Q: What are the sequences, and how does the starting design sit?

A: The target is an antitoxin VbhA domain-containing protein from Actinomycetes: MNTEPSYADLFAGLTIAQKWNVHNNIASHVLDGWAPDRDDIADLTALERGDIDGDEYVRRGLARVDARFPDA

The binder is an antibody Fv, starting as: VH: EVQLVESGGGLVKPGGSLKLSCAASGFSISKYFMSWVRQTPEKRLEWVAMIEPVLGIKYYPDSVKGRFTISRDNAKNTLYLQMSSLRSEDTAMYYCARSKGPDGMEYWGQGTLVTVSS VL: DIQMTQSPASQSASLGESVTITCLASQTISNDLAWYQQKPGKSPQLLIYAANNLLDGVPSRFSGSGSGTKFSFKISSLQAEDFVSYYCQQYYTLPLTFGGGTKLEIK

Co-folded model of the target and the binder:
Amino acid sequence: MNTEPSYADLFAGLTIAQKWNVHNNIASHVLDGWAPDRDDIADLTALERGDIDGDEYVRRGLARVDARFPDA
Amino acid sequence: EVQLVESGGGLVKPGGSLKLSCAASGFSISKYFMSWVRQTPEKRLEWVAMIEPVLGIKYYPDSVKGRFTISRDNAKNTLYLQMSSLRSEDTAMYYCARSKGPDGMEYWGQGTLVTVSS
Amino acid sequence: DIQMTQSPASQSASLGESVTITCLASQTISNDLAWYQQKPGKSPQLLIYAANNLLDGVPSRFSGSGSGTKFSFKISSLQAEDFVSYYCQQYYTLPLTFGGGTKLEIK
Repeated sequence: MNTEPSYADLFAGLTIAQKWNVHNNIASHVLDGWAPDRDDIADLTALERGDIDGDEYVRRGLARVDARFPDA
Repeated sequence: EVQLVESGGGLVKPGGSLKLSCAASGFSISKYFMSWVRQTPEKRLEWVAMIEPVLGIKYYPDSVKGRFTISRDNAKNTLYLQMSSLRSEDTAMYYCARSKGPDGMEYWGQGTLVTVSS
Repeated sequence: DIQMTQSPASQSASLGESVTITCLASQTISNDLAWYQQKPGKSPQLLIYAANNLLDGVPSRFSGSGSGTKFSFKISSLQAEDFVSYYCQQYYTLPLTFGGGTKLEIK
């Protein structure tokens, strides 16, 4: 049993190519010093799956930033 | 030069446990999908585990889920397969393999033999 | 799970002939299909990925074709070293699955 959170459920239904695309996106953000949480990964997989478009992906990300830094 | 060297195979009784190792060189295992694939005495190939490089997400077919655990030590550049509750149908040559991006498995080790017999 | 049905299970042929091996997927796998060669006592070696892309160093007598559910692997002008086993593998979705293999034997 792993002590770290599992994200496998968020990747459900993705092809290997789609999993690879999400992997590359996450790796790019990690190199910039950003540590994605479960919500970030959920949005990336939703975008890759086609459940949300790029505008909605950005809107969700900005909403999380606004919630953390409401005066910014 | 990319190399993968498996070890840890052997003879084990049903219900037993065994831990396989795969020492990698010439690349960093932290950057690739890594898999374990087995080949039965009937020469059938069966994928049994994969680990995703960035988040370490682990994937298994139903035939081994709950009994096998893939893991890695990035500092030692080594992939592992912990096998438990072994059955006679787990008898196989076990290979570790590195993917070609999202595509097939480009590099394979030479394999380590696991025999499960009473 | 995507079942890969590979045929024939075995094939006899002579030097210089051509052979074709077929894999059928139980549902679409787009072009996410690999072909492997396995020599006796050795691990599989990737020859073709994405249905029709040869790895560097693979002789041009090997080729792959197909998409969706039906895929073919062809060896033209058979050489002695080609009389070994071949496997297809889909990597469209998990679990990754292989065809049952084809053993190519010299007449």

Every structure and binding effect described here is computed, not measured. HC and LC mark the binder's heavy and light chains, each numbered sequentially, and residues without either label are the target's.

The site is mostly helical. In CDR-H2, HC Glu52 hydrogen-bonds to His23, while HC Val54, Leu55, Ile57 and Tyr59 cover a surface that includes Tyr7, Phe11, Lys19 and Ala27. HC Phe33 and HC Pro102 lie against Trp20. CDR-L3 gathers around Ile16, with a backbone-to-backbone hydrogen bond from LC Tyr92. This design is the first reference.

Q: In HC p.Val54His + p.Leu55Trp + p.Tyr59Ile, the old valine touches His23 and Ala27, the leucine Tyr7 and Ile41, and the tyrosine Lys19. Is it worth synthesizing for tighter predicted binding?

A: No, it is predicted to bind far worse. No reliable pose emerges, so the new contacts are unknown. Two larger rings side by side may crowd the helical surface.

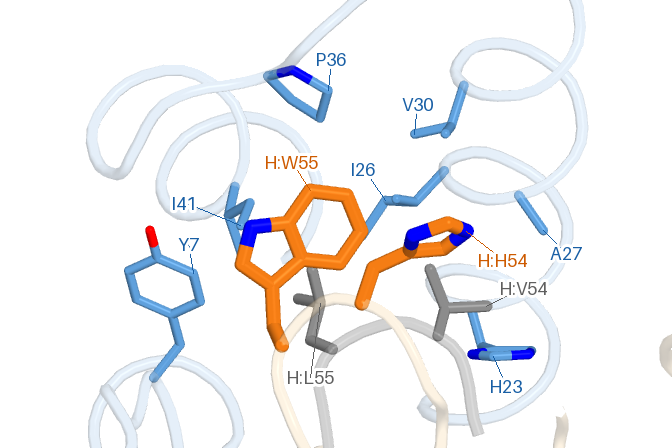
HC p.Leu55Trp + p.Val54His near Tyr7, His23, Ala27 and Ile41, with old side chains gray, new ones orange and target residues blue. The close-ups each come from a single predicted structure, whose polar contacts are dashed; some don't hold up in repeat predictions, and the text doesn't count them.

Q: HC p.Pro102Met + LC p.Leu96Gly replaces a proline on Trp20 and a leucine on Ile16. True or false: it is predicted to bind less tightly than the reference.

A: True, far less tightly by prediction, and its placement is uncertain. Losing proline's rigidity and leucine's nonpolar bulk together may loosen both loops.

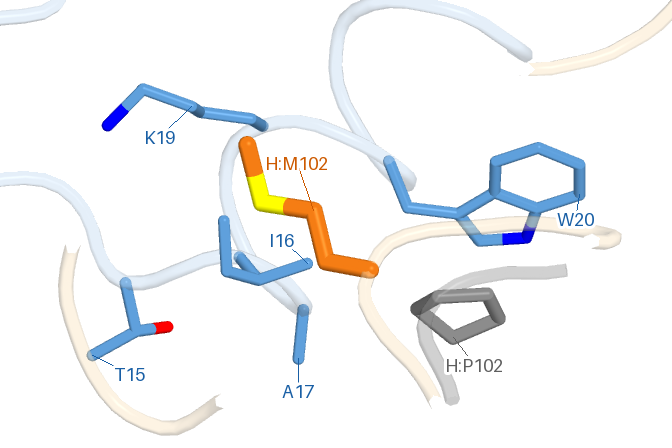
HC p.Pro102Met, laid onto the earlier design's pose, near Ile16, Ala17 and Trp20.

Q: In HC p.Gly56Asn + LC p.Tyr91Phe, the glycine has no steady contact and the tyrosine only grazes Ile16. Would this compromise the hold?

A: Unlikely; the hold is predicted to tighten, and this becomes the reference. LC Phe91 settles against Ile16 and HC Pro102 gains Ala17, while HC Asn56 makes no lasting contact. Shedding the hydroxyl may suit nonpolar Ile16, though the two mutations cannot be separated.

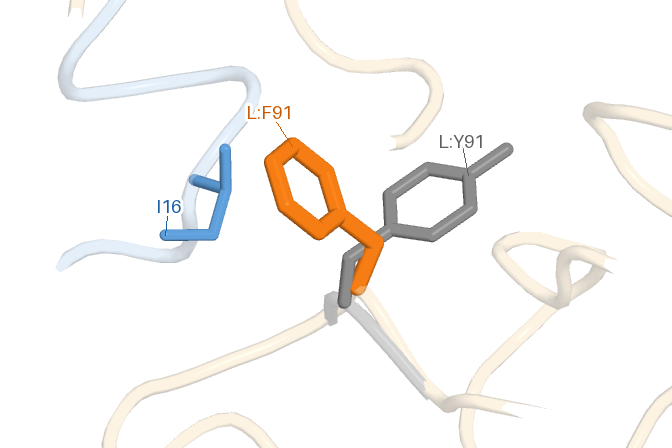
LC p.Tyr91Phe beside Ile16.

Q: HC p.Leu55Ile + LC p.Leu94Phe + LC p.Leu96Ala changes one leucine on Tyr7, Ile26 and Ile41, and two on Ile16. I need something at least as good as the reference. Does it clear that bar?

A: Yes, it roughly matches it in predicted binding, so the reference stays. HC Ile55 meets Tyr7 and Phe11, LC Phe94 spans Ile16 and Lys19, and LC Ala96 hardly reaches Ile16. Nonpolar gains and losses may cancel.

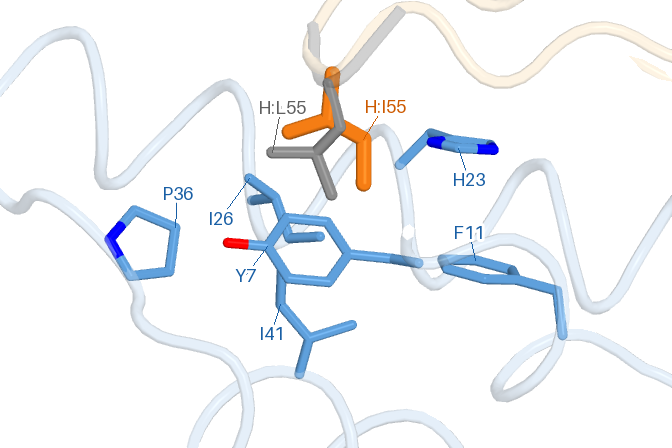
HC p.Leu55Ile among Tyr7, Phe11, Ile26 and Ile41.

Q: In HC p.Glu52Ile + HC p.Pro102Asp + LC p.Phe91Tyr, the glutamate hydrogen-bonds to His23, the proline touches Ile16, Ala17 and Trp20, and the phenylalanine Ile16. Keep it or drop it?

A: Either way; predicted binding hardly shifts, and the reference stands. HC Asp102 and LC Tyr91 largely let go, but HC Ile52 rests on Lys19 and His23. HC Phe33 and Met50 reach Ile16, and the HC Pro53 backbone hydrogen-bonds to His23, perhaps compensating.

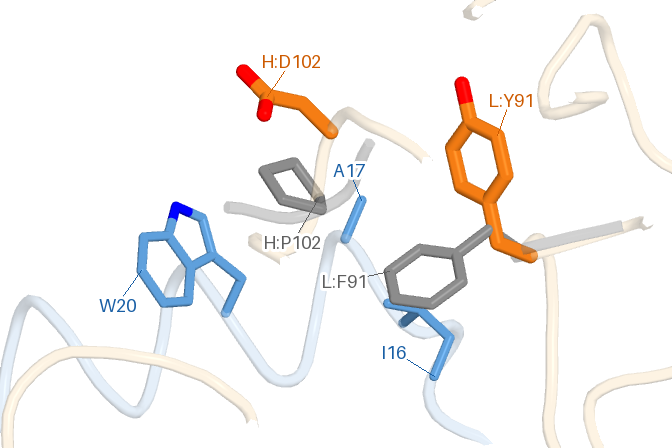
HC p.Pro102Asp + LC p.Phe91Tyr near Ile16, Ala17 and Trp20.

Q: HC p.Lys31Ile + p.Phe33Asn + p.Val54Asp replaces a lysine brushing His23, a phenylalanine on Trp20 and His23, and a valine on His23 and Ala27. Would you expect it to destabilise the complex?

A: Yes, the prediction is worse, with no dependable pose. Plausibly asparagine cannot replace the aromatic packing, and aspartate is costly to bury beside Ala27.

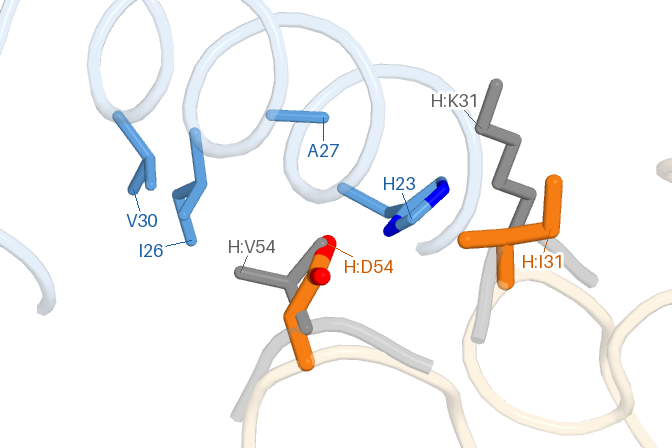
HC p.Val54Asp + p.Lys31Ile near His23, Ile26, Ala27 and Val30.

Q: In LC p.Phe91Gly + p.Tyr92Leu, the phenylalanine touches Ile16, and the tyrosine lies on Thr15 while bonding to the Ile16 backbone. Is it worth making?

A: No, it is predicted to bind worse. LC Leu92 keeps both interactions, but LC Gly91 scarcely meets Ile16. Removing two neighbouring rings together may leave this loop poorly supported.

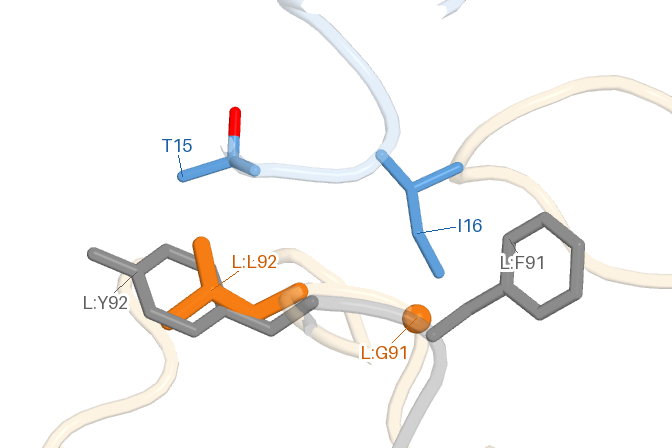
LC p.Tyr92Leu + p.Phe91Gly beside Thr15 and Ile16.

Q: HC p.Leu55Gln + HC p.Gly101Asn + LC p.Phe91Ala changes the leucine on Tyr7, Ile26 and Ile41, a glycine skimming Trp20, and the phenylalanine on Ile16. True or false: predicted binding weakens.

A: True, it is predicted to weaken greatly, and the pose is unresolved. Glutamine may suit that nonpolar patch poorly, and CDR-H3 may need its glycine.

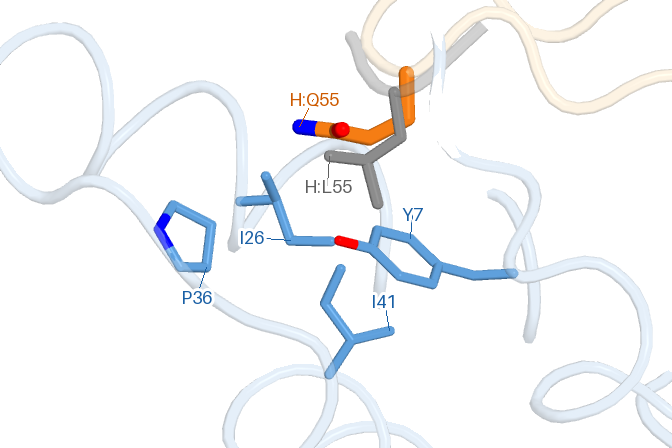
HC p.Leu55Gln among Tyr7, Ile26, Pro36 and Ile41.

Q: HC p.Gly101Ile + LC p.Phe91Leu puts aliphatic residues in place of that glycine near Trp20 and that phenylalanine on Ile16. Would the hold be compromised?

A: Yes, severely, according to the prediction. There is no trustworthy structure to inspect, but a branched side chain may not fit the space or backbone shape at HC Gly101.

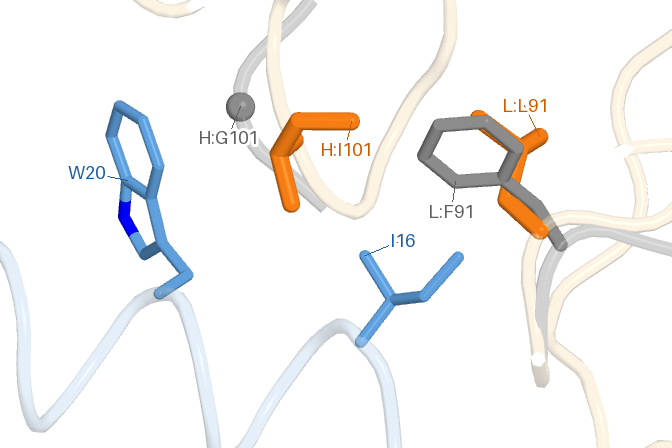
HC p.Gly101Ile + LC p.Phe91Leu near Ile16 and Trp20.

Q: In HC p.Glu52Asp + p.Pro53Leu + p.Tyr59Val, the glutamate and proline engage His23 and the tyrosine Lys19. Does it at least equal the reference?

A: Yes, it is predicted to be about level, without replacing it. HC Asp52 keeps the hydrogen bond, HC Leu53 touches Trp20 and His23, and HC Val59 loses steady contact. Added packing, including HC Leu55 against Phe11, may offset that loss.

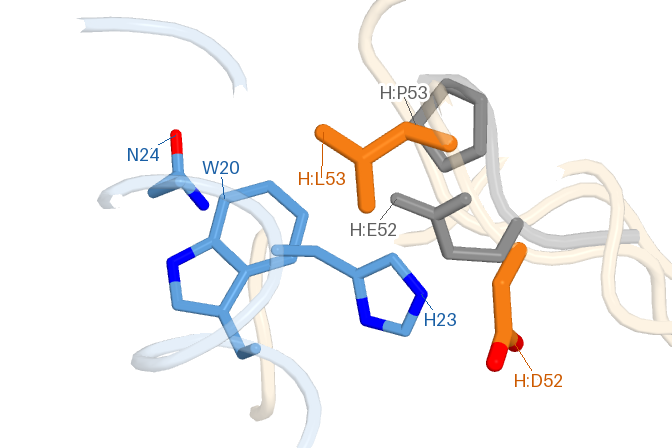
HC p.Pro53Leu + p.Glu52Asp near Trp20, His23 and Asn24.

Q: HC p.Lys58Arg + LC p.Leu94Thr replaces a lysine forming a salt bridge with Glu4 and a leucine on Ile16. Would you keep it?

A: Either way; computed binding is about unchanged, so the reference remains. Both new residues only brush those partners, while HC Val54 gains Ile26 and HC Leu55 gains Phe11. The salt bridge appears dispensable, perhaps because water competes for it.

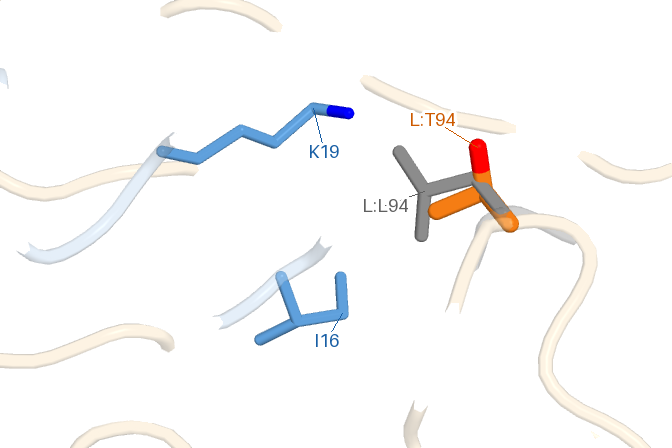
LC p.Leu94Thr near Ile16 and Lys19.

Q: In HC p.Pro53Gly + p.Tyr59Phe, the proline touches His23 and the tyrosine Lys19. Would this destabilise the complex?

A: No, it is predicted to stabilise it, giving a new reference. HC Gly53 has no steady contact, but HC Phe59 reaches Ala8 and Phe11 as well as Lys19. HC Val54 gains Val30, and HC Asn56 hydrogen-bonds to Glu4. A ring without a hydroxyl may suit that nonpolar patch, and glycine may let the loop adjust.

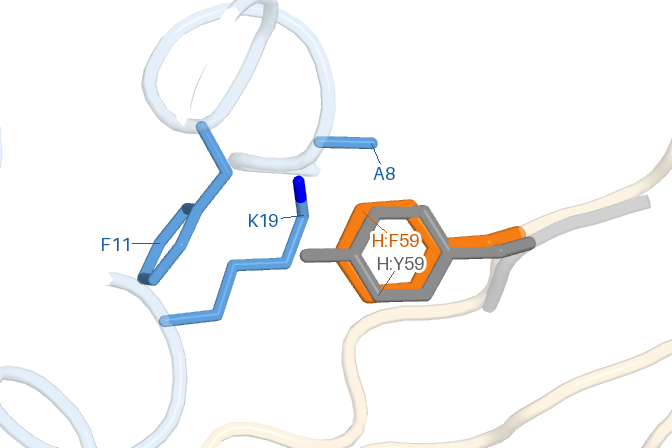
HC p.Tyr59Phe beside Ala8, Phe11 and Lys19.

Q: HC p.Gly101Lys + LC p.Thr93His changes the glycine skimming Trp20 and a threonine grazing Leu14 and Ile16. Is it worth synthesizing?

A: No, predicted binding is far worse. HC Lys101 lies against Trp20, and LC His93 touches Thr15 and hydrogen-bonds to the Leu14 backbone. However, HC Pro102 loses Ile16 and Trp20, suggesting that a side chain at HC position 101 disturbs CDR-H3.

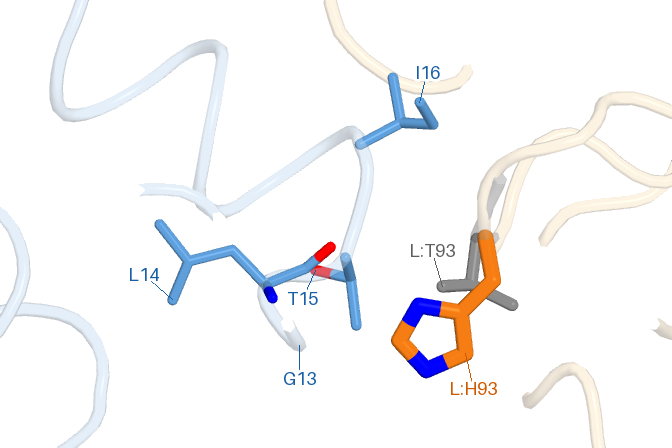
LC p.Thr93His near Gly13, Leu14, Thr15 and Ile16.

Q: In HC p.Val54Leu + p.Leu55Arg + p.Lys58Ile, the valine touches Ala27 and Val30, the leucine Tyr7, Ile26 and Ile41, and the lysine just brushes Ala8. True or false: it is expected to bind less tightly.

A: True, by a wide predicted margin. HC Leu54 shifts onto His23, Ile26 and Ala27, and HC Ile58 still brushes Ala8. HC Arg55 keeps leucine's partners and hydrogen-bonds to the Pro36 backbone. The contacts alone don't explain the loss; burying a charge or crowding the helix might.

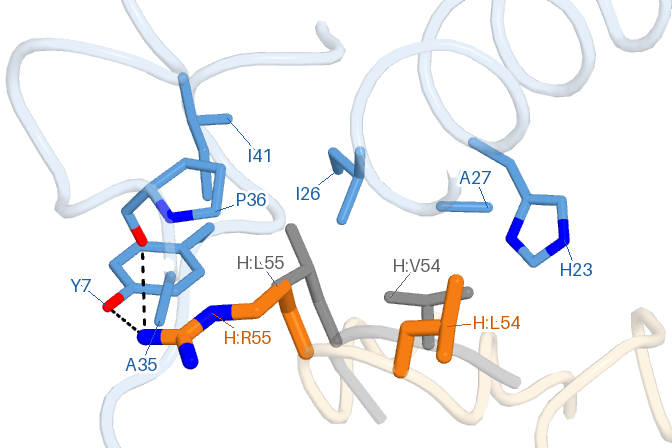
HC p.Leu55Arg + p.Val54Leu near Tyr7, Ile26, Ala27, Pro36 and Ile41.

Q: HC p.Phe33Leu + LC p.Phe91Tyr replaces one ring on Lys19, Trp20 and His23 and another on Ile16. Would that compromise the hold?

A: Yes, the hold is predicted to weaken. HC Leu33 retains only Trp20, and LC Tyr91 eases off Ile16. Leucine probably lacks the broad face needed to span this stretch of helix.

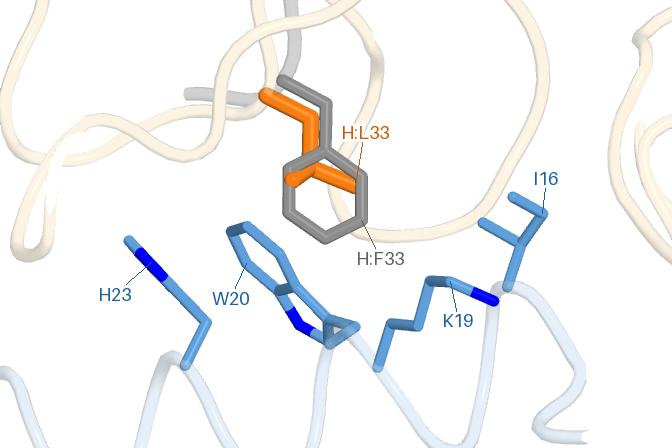
HC p.Phe33Leu near Lys19, Trp20 and His23.

Q: HC p.Leu55Tyr + LC p.Thr93Ile changes the leucine on Tyr7, Ile26 and Ile41 and the threonine near Leu14 and Ile16. Does it meet the reference's standard?

A: Yes, the prediction is roughly equal, and the reference stays. HC Tyr55 keeps those partners and adds Pro36, hydrogen-bonding to its backbone. LC Ile93 makes only glancing contact, and HC Val54 trades Val30 for Ile26. The patch seems to accept this ring without rewarding it.

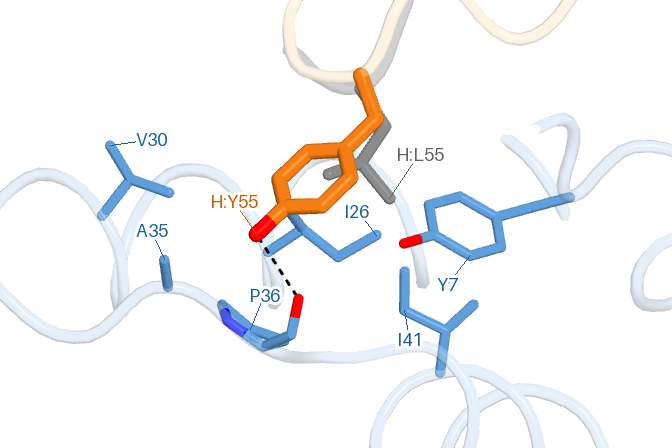
HC p.Leu55Tyr among Tyr7, Ile26, Pro36 and Ile41.

Q: In HC p.Phe33Trp + p.Glu52Thr + p.Pro102Asp, the phenylalanine spans Lys19, Trp20 and His23, the glutamate hydrogen-bonds to His23, and the proline touches Ile16, Ala17 and Trp20. Keep or drop?

A: Keep it as the new reference; predicted binding improves. HC Trp33 and Thr52 preserve their predecessors' contacts, and HC Asp102 retains Ala17 and Trp20. The HC Gly53 backbone now bonds to His23 and HC Val54 reaches Leu31, although the Ile41 and Glu4 contacts fade. A broader ring beside a shorter polar residue may fit the helix more closely.

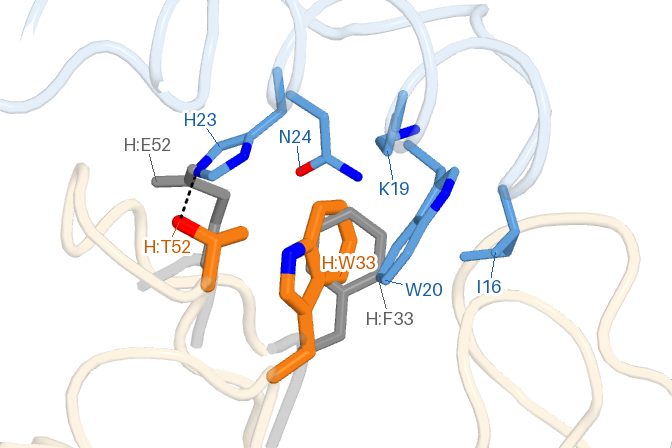
HC p.Phe33Trp + p.Glu52Thr near Lys19, Trp20, His23 and Asn24.

Q: HC p.Asp102Glu + LC p.Phe91Gly + LC p.Leu96Ile replaces the aspartate on Ala17 and Trp20 and two residues on Ile16. Would you expect a less stable complex?

A: No, it is predicted to be more stable, and it becomes the reference. HC Glu102 keeps only Ala17, LC Gly91 hardly meets Ile16, and LC Ile96 stays against it. HC Trp33 gains a hydrogen bond to Asn24, so the interface may have resettled favourably. LC Gly91 also appears in an earlier design with weaker predicted binding, so its effect may depend on its neighbours.

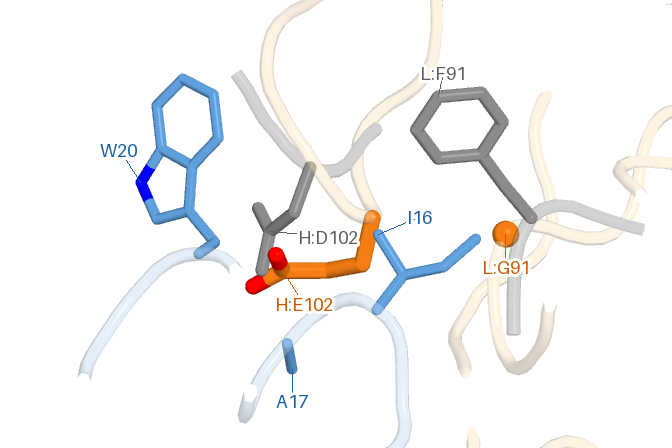
HC p.Asp102Glu + LC p.Phe91Gly near Ile16, Ala17 and Trp20.

Q: Which design is best overall?

A: That last one, with a confidently modelled interface and far better predicted binding than the start. It carries HC Trp33, Thr52, Gly53, Asn56, Phe59 and Glu102, with LC Gly91 and Ile96: VH: EVQLVESGGGLVKPGGSLKLSCAASGFSISKYWMSWVRQTPEKRLEWVAMITGVLNIKFYPDSVKGRFTISRDNAKNTLYLQMSSLRSEDTAMYYCARSKGEDGMEYWGQGTLVTVSS VL: DIQMTQSPASQSASLGESVTITCLASQTISNDLAWYQQKPGKSPQLLIYAANNLLDGVPSRFSGSGSGTKFSFKISSLQAEDFVSYYCQQGYTLPITFGGGTKLEIK

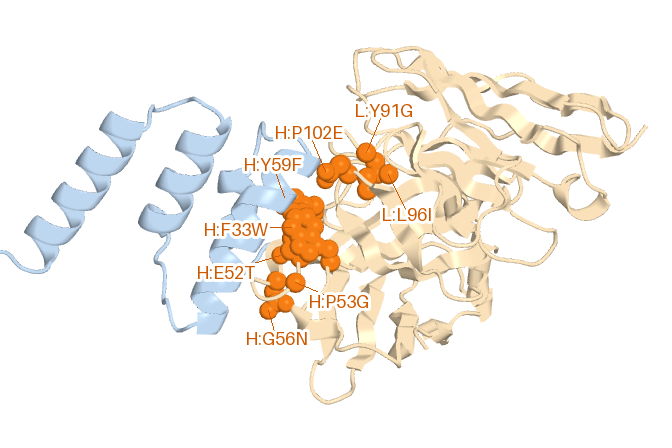
The final complex, with the target pale blue, the binder pale orange and side chains that differ from the start as orange spheres.

Q: What does this target want from a binder?

A: The predictions favor a large aromatic at HC position 33, across Lys19, Trp20 and His23, with threonine and glycine at HC 52 and 53 hydrogen-bonding to His23. They favor nonpolar cover for the helices: HC Val54 and Leu55 around Ala27 and Val30, and HC Ile57 and Phe59 around Ala8 and Phe11. Ile16 is best served by the LC Tyr92 backbone bond and nonpolar side chains at LC 94 and 96. HC 102 accepts an acidic residue, and LC 91 seems to depend on context.

They disfavor replacing HC Gly101 or HC Val54, shrinking HC 33, and placing glutamine, arginine or tryptophan at HC 55. Every mutation comes in combination, so these are patterns rather than isolated effects, and added contacts alone do not guarantee better predicted binding.